Biochemist: The target is a NUDIX hydrolase from Desulfobotulus, possibly just one domain of it, with this sequence: MTEKTAYPIPAVGAVVFHENKVLLVKRGKAPAAGYWAIPGGKMRLGEGYGEAAEREIFEETGIRIRAGEVVWVMDLVEKDDQGRIIWHYLIVDVLGHYLEGEPRAGDDAREAAWISEEELENLCVSPDTLKMLAEVFGFGISV

The starting binder is an antibody Fv, numbered sequentially along each chain: VH: EVQLVESGGGLVQPGGSLRLSCAASGFDIDYSPMSWVRQAPGKGLEWVSLIILESSIFYADSVKGRFIISRDNSKNTLYLQMNSLRAEDTAVYYCARTNFRKYFEVWGQGTTVTVSS VL: DIQLTQSPSFLSASVGDRVTITCRASQGIDDKLAWYQQKPGKAPKLLIYGASNLHSGVPSRFSGSGSGTEFKLTISSLQPEDFATYYCQQNLSPRSITFGQGTRLEIK

Predicted structure:
Amino acid sequence: MTEKTAYPIPAVGAVVFHENKVLLVKRGKAPAAGYWAIPGGKMRLGEGYGEAAEREIFEETGIRIRAGEVVWVMDLVEKDDQGRIIWHYLIVDVLGHYLEGEPRAGDDAREAAWISEEELENLCVSPDTLKMLAEVFGFGISV
Amino acid sequence: EVQLVESGGGLVQPGGSLRLSCAASGFDIDYSPMSWVRQAPGKGLEWVSLIILESSIFYADSVKGRFIISRDNSKNTLYLQMNSLRAEDTAVYYCARTNFRKYFEVWGQGTTVTVSS
Amino acid sequence: DIQLTQSPSFLSASVGDRVTITCRASQGIDDKLAWYQQKPGKAPKLLIYGASNLHSGVPSRFSGSGSGTEFKLTISSLQPEDFATYYCQQNLSPRSITFGQGTRLEIK
């Protein structure tokens, strides 16, 4: 857990489709352990958001992508019991154009996978991911 | 300069088929969502179909099962194959570049389809 | 299907008037609404997106407001070139995109 921040933290995600399936990762940490979401992470200093998306997807999944257009932007803000801001992430999600690779099926095959629209209904997927997939791409259950 | 030019409209009998084309210039058609929107004479606008990605294709209920949207990236061209045409399909058909938020940013001039005996 | 109902269907107003057109959705659509202007014999033009954002090149006398189920397009000082039909359009989901029936604005 990072300490309280004085500034919003820029982060990226990528929506990657291949053969009618979307690339999702299963979170490994509590309290959201077991939730599936689009892959992504924090931007590094000096990094463009497209570069960050390409790097993070490869690091988390082994998939090579070319970053495309921004498809979603959200703020994730968490507060403590006194209303003080603990976290503020600015999350930029891009369309990721699949280039090559297969999701790592390493020690835990549940960590990254191509998920079909039908399989999506049977997984514990973050509400924000479900909302974005449905609203932008019509993938999964309508909101 | 972004431009969309529709063609392929004409007179066709009920039950017939027609293929509309939309030639795109100034952008790569496979990187943008694309739509068809129609307008019957003296009537309002009606969305017909949307293609976002290769596998993300949507149709209005009034045309499902009869119309097929597709694109040929090598020709930078969007198509609408219209089958089992009915009198109520008579309209001006517009090709439109859509964004991922499904707003229609750029429109062609339209091509007219008349379905009549 | 999400139905959009515009009111009024027809409006006559003078140059310089403030004009407001209302669009009501049959269910909540957040801010997922756009406004278009269409002149006779021409393709529509995008005016407003995301309920309130002015599209590039659109005169500042046009503005949009609303969220949820009720939305308004306002022309603050009507000009002769604003004679047109105006449509609202919702896009909550790519599975169903719908337009309002249109509002014809005449200038006298």

Where does it sit?

Structural biologist: On a hydrophobic patch formed by the target's Phe17, Val71, Leu95, Val136 and Phe137, beside a loop that includes Gly138. The target's Glu69, Glu117 and Glu135 add negative charge. All structures and binding effects here are computed, with no experimental measurements behind them.

Biochemist: The first trial is VL P94S. What does the proline touch?

Structural biologist: From CDR-L3, it rests against target Phe137 and Gly138. With serine, predicted binding is much weaker, and the antibody cannot be placed reliably. Proline probably supplies both a nonpolar surface and a rigid loop shape, neither of which serine preserves.

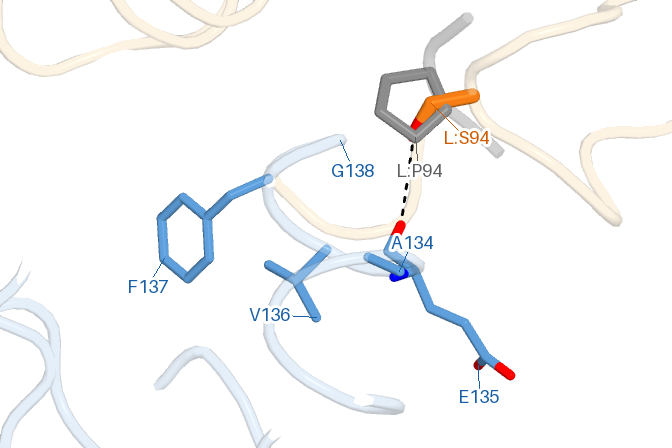
VL P94S near target Phe137 and Gly138, with the old side chain gray, the new one orange and target residues blue. These views use one predicted model apiece and draw its polar contacts as dashes; the text goes by what most predictions agree on, which may be fewer bonds.

Biochemist: What about VH F100Y with VL S93T?

Structural biologist: VH Phe100, in CDR-H3, lies against target Glu69, Val71, Leu95, Val136 and Phe137, while VL Ser93 grazes Ala134 and Glu135. Predicted binding is about the same, so the start remains the running best. Tyrosine reaches the same target residues, and threonine only brushes Glu135. The patch seems to accept either aromatic ring.

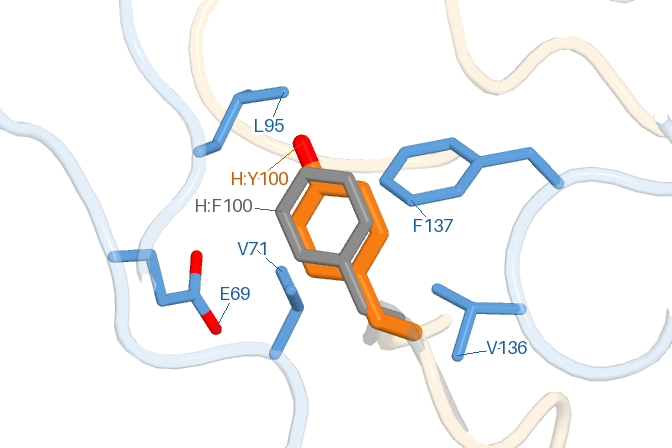
VH F100Y among target Glu69, Val71, Leu95, Val136 and Phe137.

Biochemist: And VH F100I, replacing that same ring on the hydrophobic patch?

Structural biologist: Predicted binding becomes far weaker, with no dependable docking arrangement. Isoleucine is hydrophobic too, but shorter and branched near the backbone. It probably cannot span the surface that a flat ring covers.

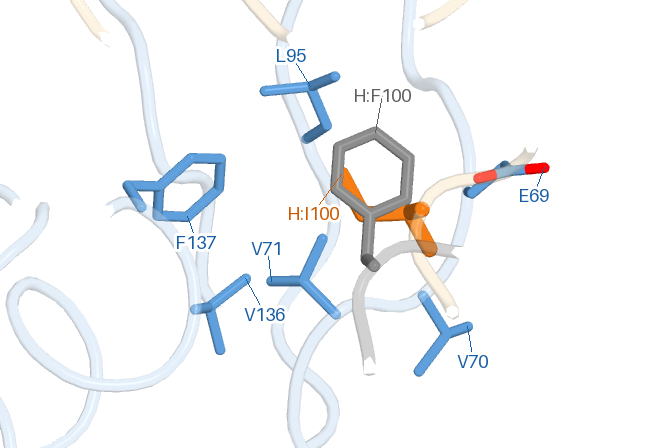
VH F100I with target Glu69, Val71, Leu95, Val136 and Phe137.

Biochemist: How does VH L53M with VL P94F/R95S fare?

Structural biologist: VH Leu53 contacts target Phe17 and Phe137, and VL Pro94 meets Phe137 and Gly138. VL Arg95 forms a salt bridge with target Glu117 and a hydrogen bond to the Gly138 backbone. The combination gives much weaker predicted binding and leaves the antibody's position uncertain. Losing the proline or the salt bridge could explain it, but the changes cannot be separated.

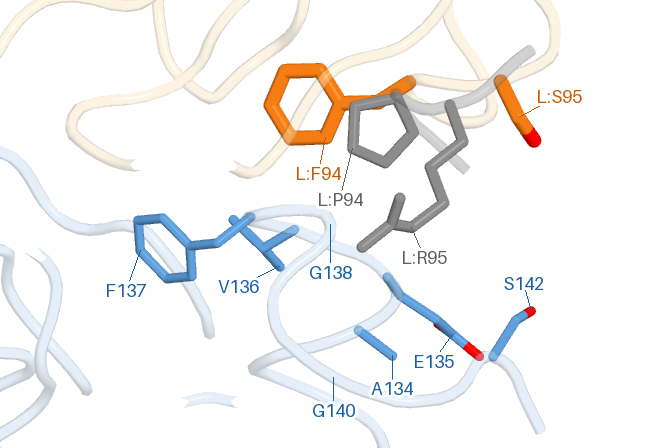
VL P94F/R95S beside target Phe137, Gly138 and Gly140.

Biochemist: Then VH F58L/F100V with VL K32H?

Structural biologist: VH Phe58 leans on target Gly138, VH Phe100 covers the hydrophobic patch, and VL Lys32 just reaches target Glu135. Predicted binding is far weaker, and no trustworthy complex emerges. Valine may share isoleucine's shortcoming at VH position 100, though the other changes could contribute.

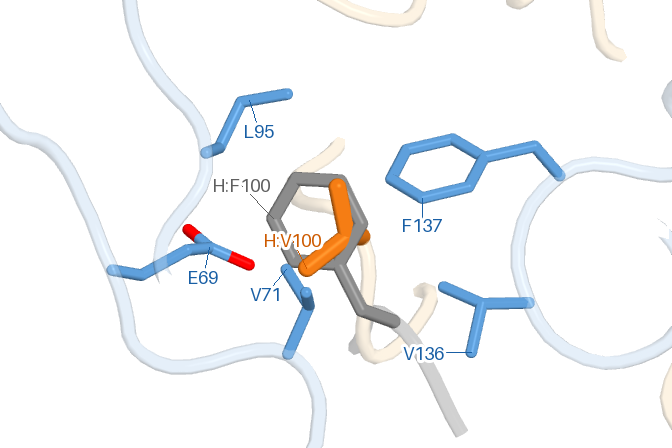
VH F100V with target Val71, Leu95, Val136 and Phe137.

Biochemist: What happens with VL D30E/R95Y?

Structural biologist: VL Asp30 sits near the similarly charged target Glu135, and VL Arg95 holds Glu117 and the Gly138 backbone. The result is much weaker predicted binding. Tyrosine still hydrogen-bonds to Gly138 and also touches target Ser142, but the salt bridge is gone, while VL Glu30 remains near Glu135. The lost charge pair is a plausible cause, although it is not isolated. The start is still the running best.

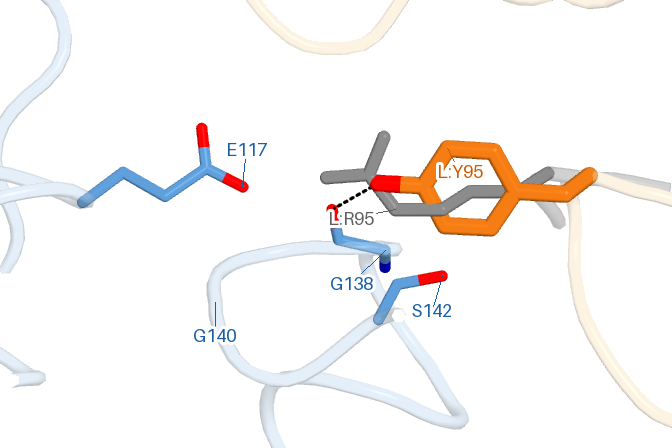
VL R95Y with target Glu117, Gly138, Gly140 and Ser142.

Biochemist: What does VH S56R do?

Structural biologist: The serine, in CDR-H2, makes only glancing contact with target Phe137. With arginine, predicted binding is stronger, and this becomes the running best. The new residue forms a salt bridge with target Glu117, hydrogen-bonds to the backbone of Phe137 and Gly138, and lies against Phe139. Its length and positive tip likely let it reach an acid and backbone oxygens that serine cannot.

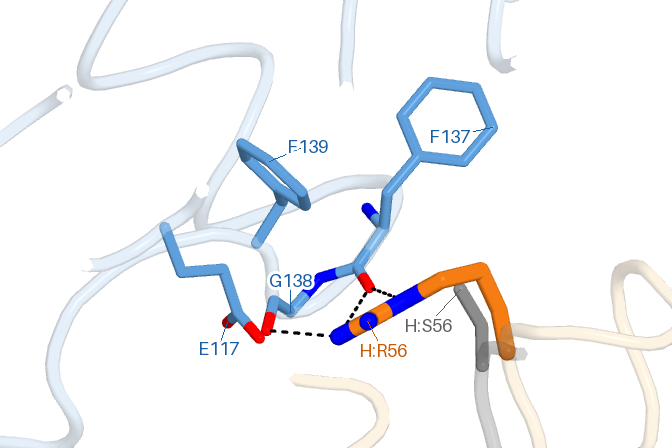
VH S56R with target Glu117, Phe137, Gly138 and Phe139.

Biochemist: On that background, what about VH L53I/S55G?

Structural biologist: In the running best, VH Leu53 nestles against target Phe17, Leu95 and Phe137, and VH Ser55 against Asn20. The pair makes predicted binding stronger and is carried forward. Isoleucine keeps the same partners, while glycine hardly reaches Asn20, so the contacts do not explain the gain. A better side-chain fit or a freer loop backbone might.

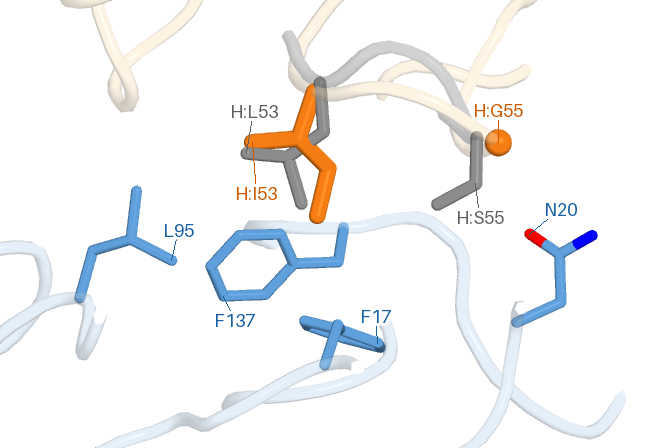
VH L53I/S55G near target Phe17, Asn20, Leu95 and Phe137.

Biochemist: And VL S93T on its own?

Structural biologist: The serine skims target Ala134 and Glu135. Predicted binding is essentially unchanged, so the running best stands. Threonine skims the same residues, suggesting that its extra methyl group finds little to do at this edge.

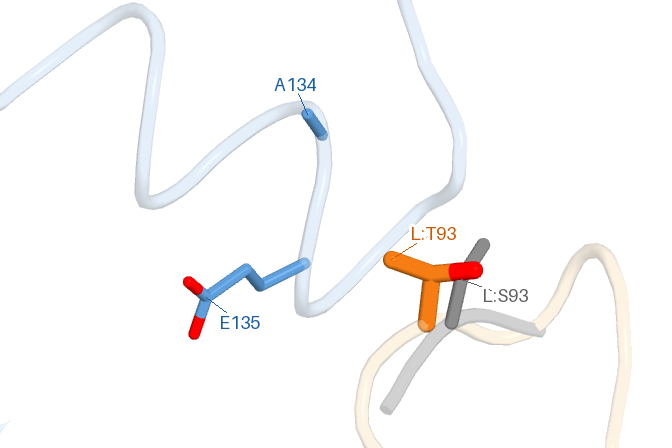
VL S93T beside target Ala134 and Glu135.

Biochemist: Suppose VL S93T comes with VH Y103T?

Structural biologist: VH Tyr103 has no consistent target contact, and VL Ser93 has only that light touch. There is no appreciable shift in predicted binding, and neither change is kept. VH Thr103 also stays clear of the target, and VL Thr93 remains marginal. Unlike the ring at VH position 100, this one appears dispensable for the interface.

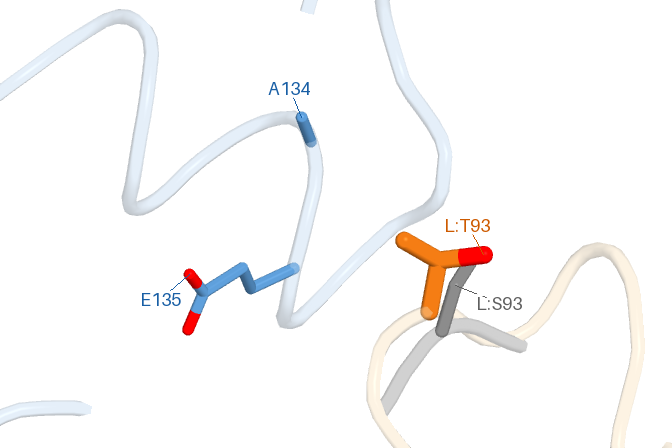
VL S93T next to target Ala134 and Glu135.

Biochemist: How about VH K102H with VL K32R/H55E?

Structural biologist: VH Lys102 hydrogen-bonds to the backbone of target Glu135, VL Lys32 barely reaches that residue, and VL His55 makes no lasting contact. Together the changes yield stronger predicted binding and a new running best. VH His102 hydrogen-bonds to the target's Val136 backbone, VL Arg32 forms a salt bridge with Glu135, and VL Glu55 stays away. Elsewhere, VL Arg95 settles against target Gly138, while VH Phe100 loses touch with Phe137. The new salt bridge may help on this acidic surface, but no change can be credited individually.

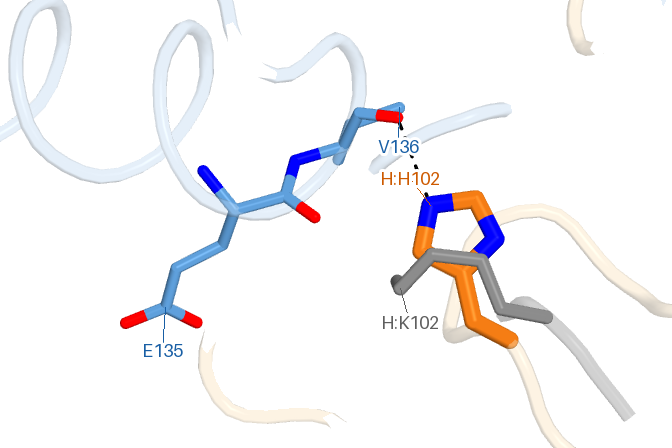
VH K102H with target Glu135 and Val136.

Biochemist: What comes of VH I52L/F58E?

Structural biologist: Both original residues press on target Phe137, and VH Phe58 also meets Gly138. Predicted binding turns much weaker, without a credible placement of the antibody. Glutamate puts a charge where a ring met nonpolar surface, which may be costly, but the leucine could also be responsible.

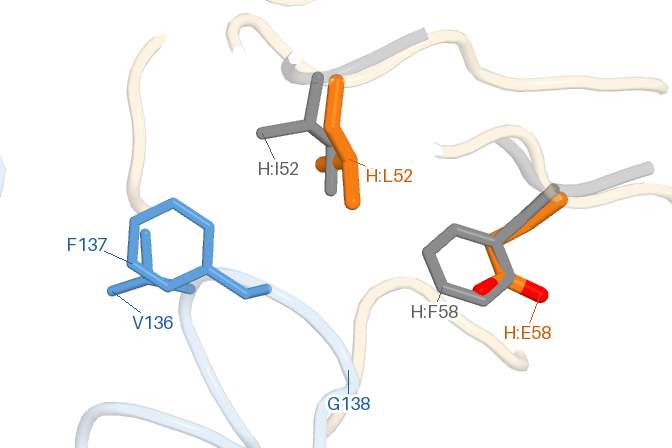
VH I52L/F58E near target Val136, Phe137 and Gly138.

Biochemist: Then what about VH I52L alone, at that contact with target Phe137?

Structural biologist: Even alone it leaves predicted binding far weaker, so the running best holds. Leucine still touches Phe137, but its neighbors rearrange. VH Ile53 loses target Phe17 and Phe137, and VH Phe58 loses Phe137. Meanwhile VH Glu54 meets Phe137 and VH Phe100 meets target Val70. Moving the side chain's branch point apparently disturbs how CDR-H2 fits. This could also account for the preceding trial, so the effect of VH F58E remains unknown.

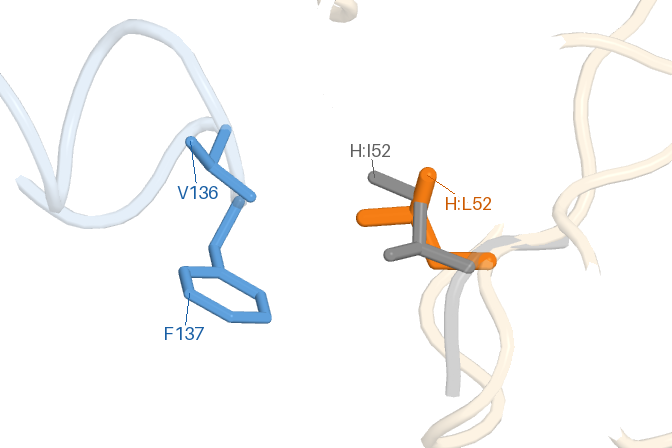
VH I52L beside target Val136 and Phe137.

Biochemist: And VH S32E with VL S96V?

Structural biologist: Neither serine contacts the target consistently. Predicted binding stays roughly level, and the changes are not adopted. VL Val96 remains out of contact, while VH Glu32 comes near target Glu69. Those like charges seem tolerated, perhaps because they are exposed to solvent.

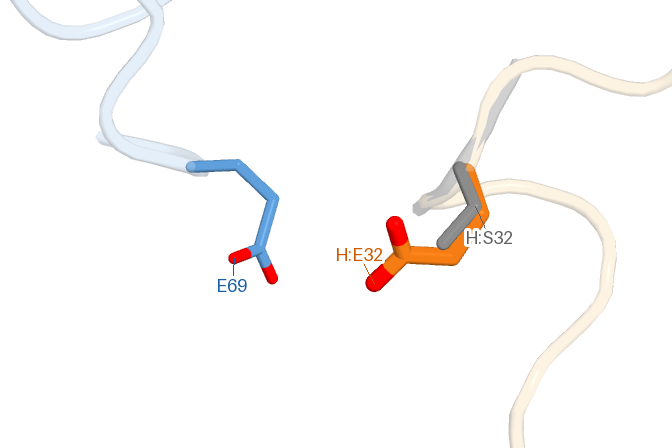
VH S32E near target Glu69.

Biochemist: Which design is best overall?

Structural biologist: The one carrying VH L53I/S55G/S56R/K102H and VL K32R/H55E: VH: EVQLVESGGGLVQPGGSLRLSCAASGFDIDYSPMSWVRQAPGKGLEWVSLIIIEGRIFYADSVKGRFIISRDNSKNTLYLQMNSLRAEDTAVYYCARTNFRHYFEVWGQGTTVTVSS VL: DIQLTQSPSFLSASVGDRVTITCRASQGIDDRLAWYQQKPGKAPKLLIYGASNLESGVPSRFSGSGSGTEFKLTISSLQPEDFATYYCQQNLSPRSITFGQGTRLEIK

Its predicted binding is much stronger than the start's, and its interface is modelled with confidence.

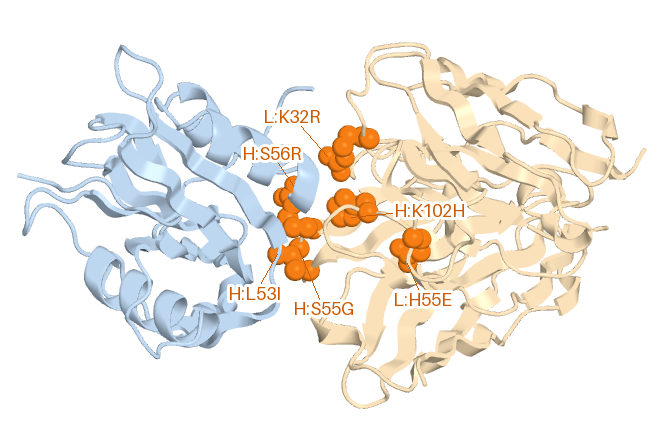
The final complex, with the target pale blue, the binder pale orange and side chains that differ from the start as orange spheres.

Biochemist: So what does this target want from a binder?

Structural biologist: The predictions favor closely fitted nonpolar side chains on its hydrophobic patch. That means an aromatic ring at VH position 100, over target Val71 and Val136, with VH Ile52, Ile53 and Phe58 and VL Pro94 gathered around target Phe137.

Around that core, they favor long, positive side chains: VH Arg56 and VL Arg95 toward target Glu117 and the backbone near Gly138, and VL Arg32 toward Glu135. VH His102 adds a backbone hydrogen bond, though it, VH Ile53 and VL Arg32 appear as changes only in combination. VL positions 93 and 96 and VH positions 32 and 103 seem to matter little for the substitutions tried.

The predictions argue against smaller branched residues at VH position 100, leucine at VH position 52 and replacing VL Pro94. Less directly, they also argue against giving up the charge of VL Arg95.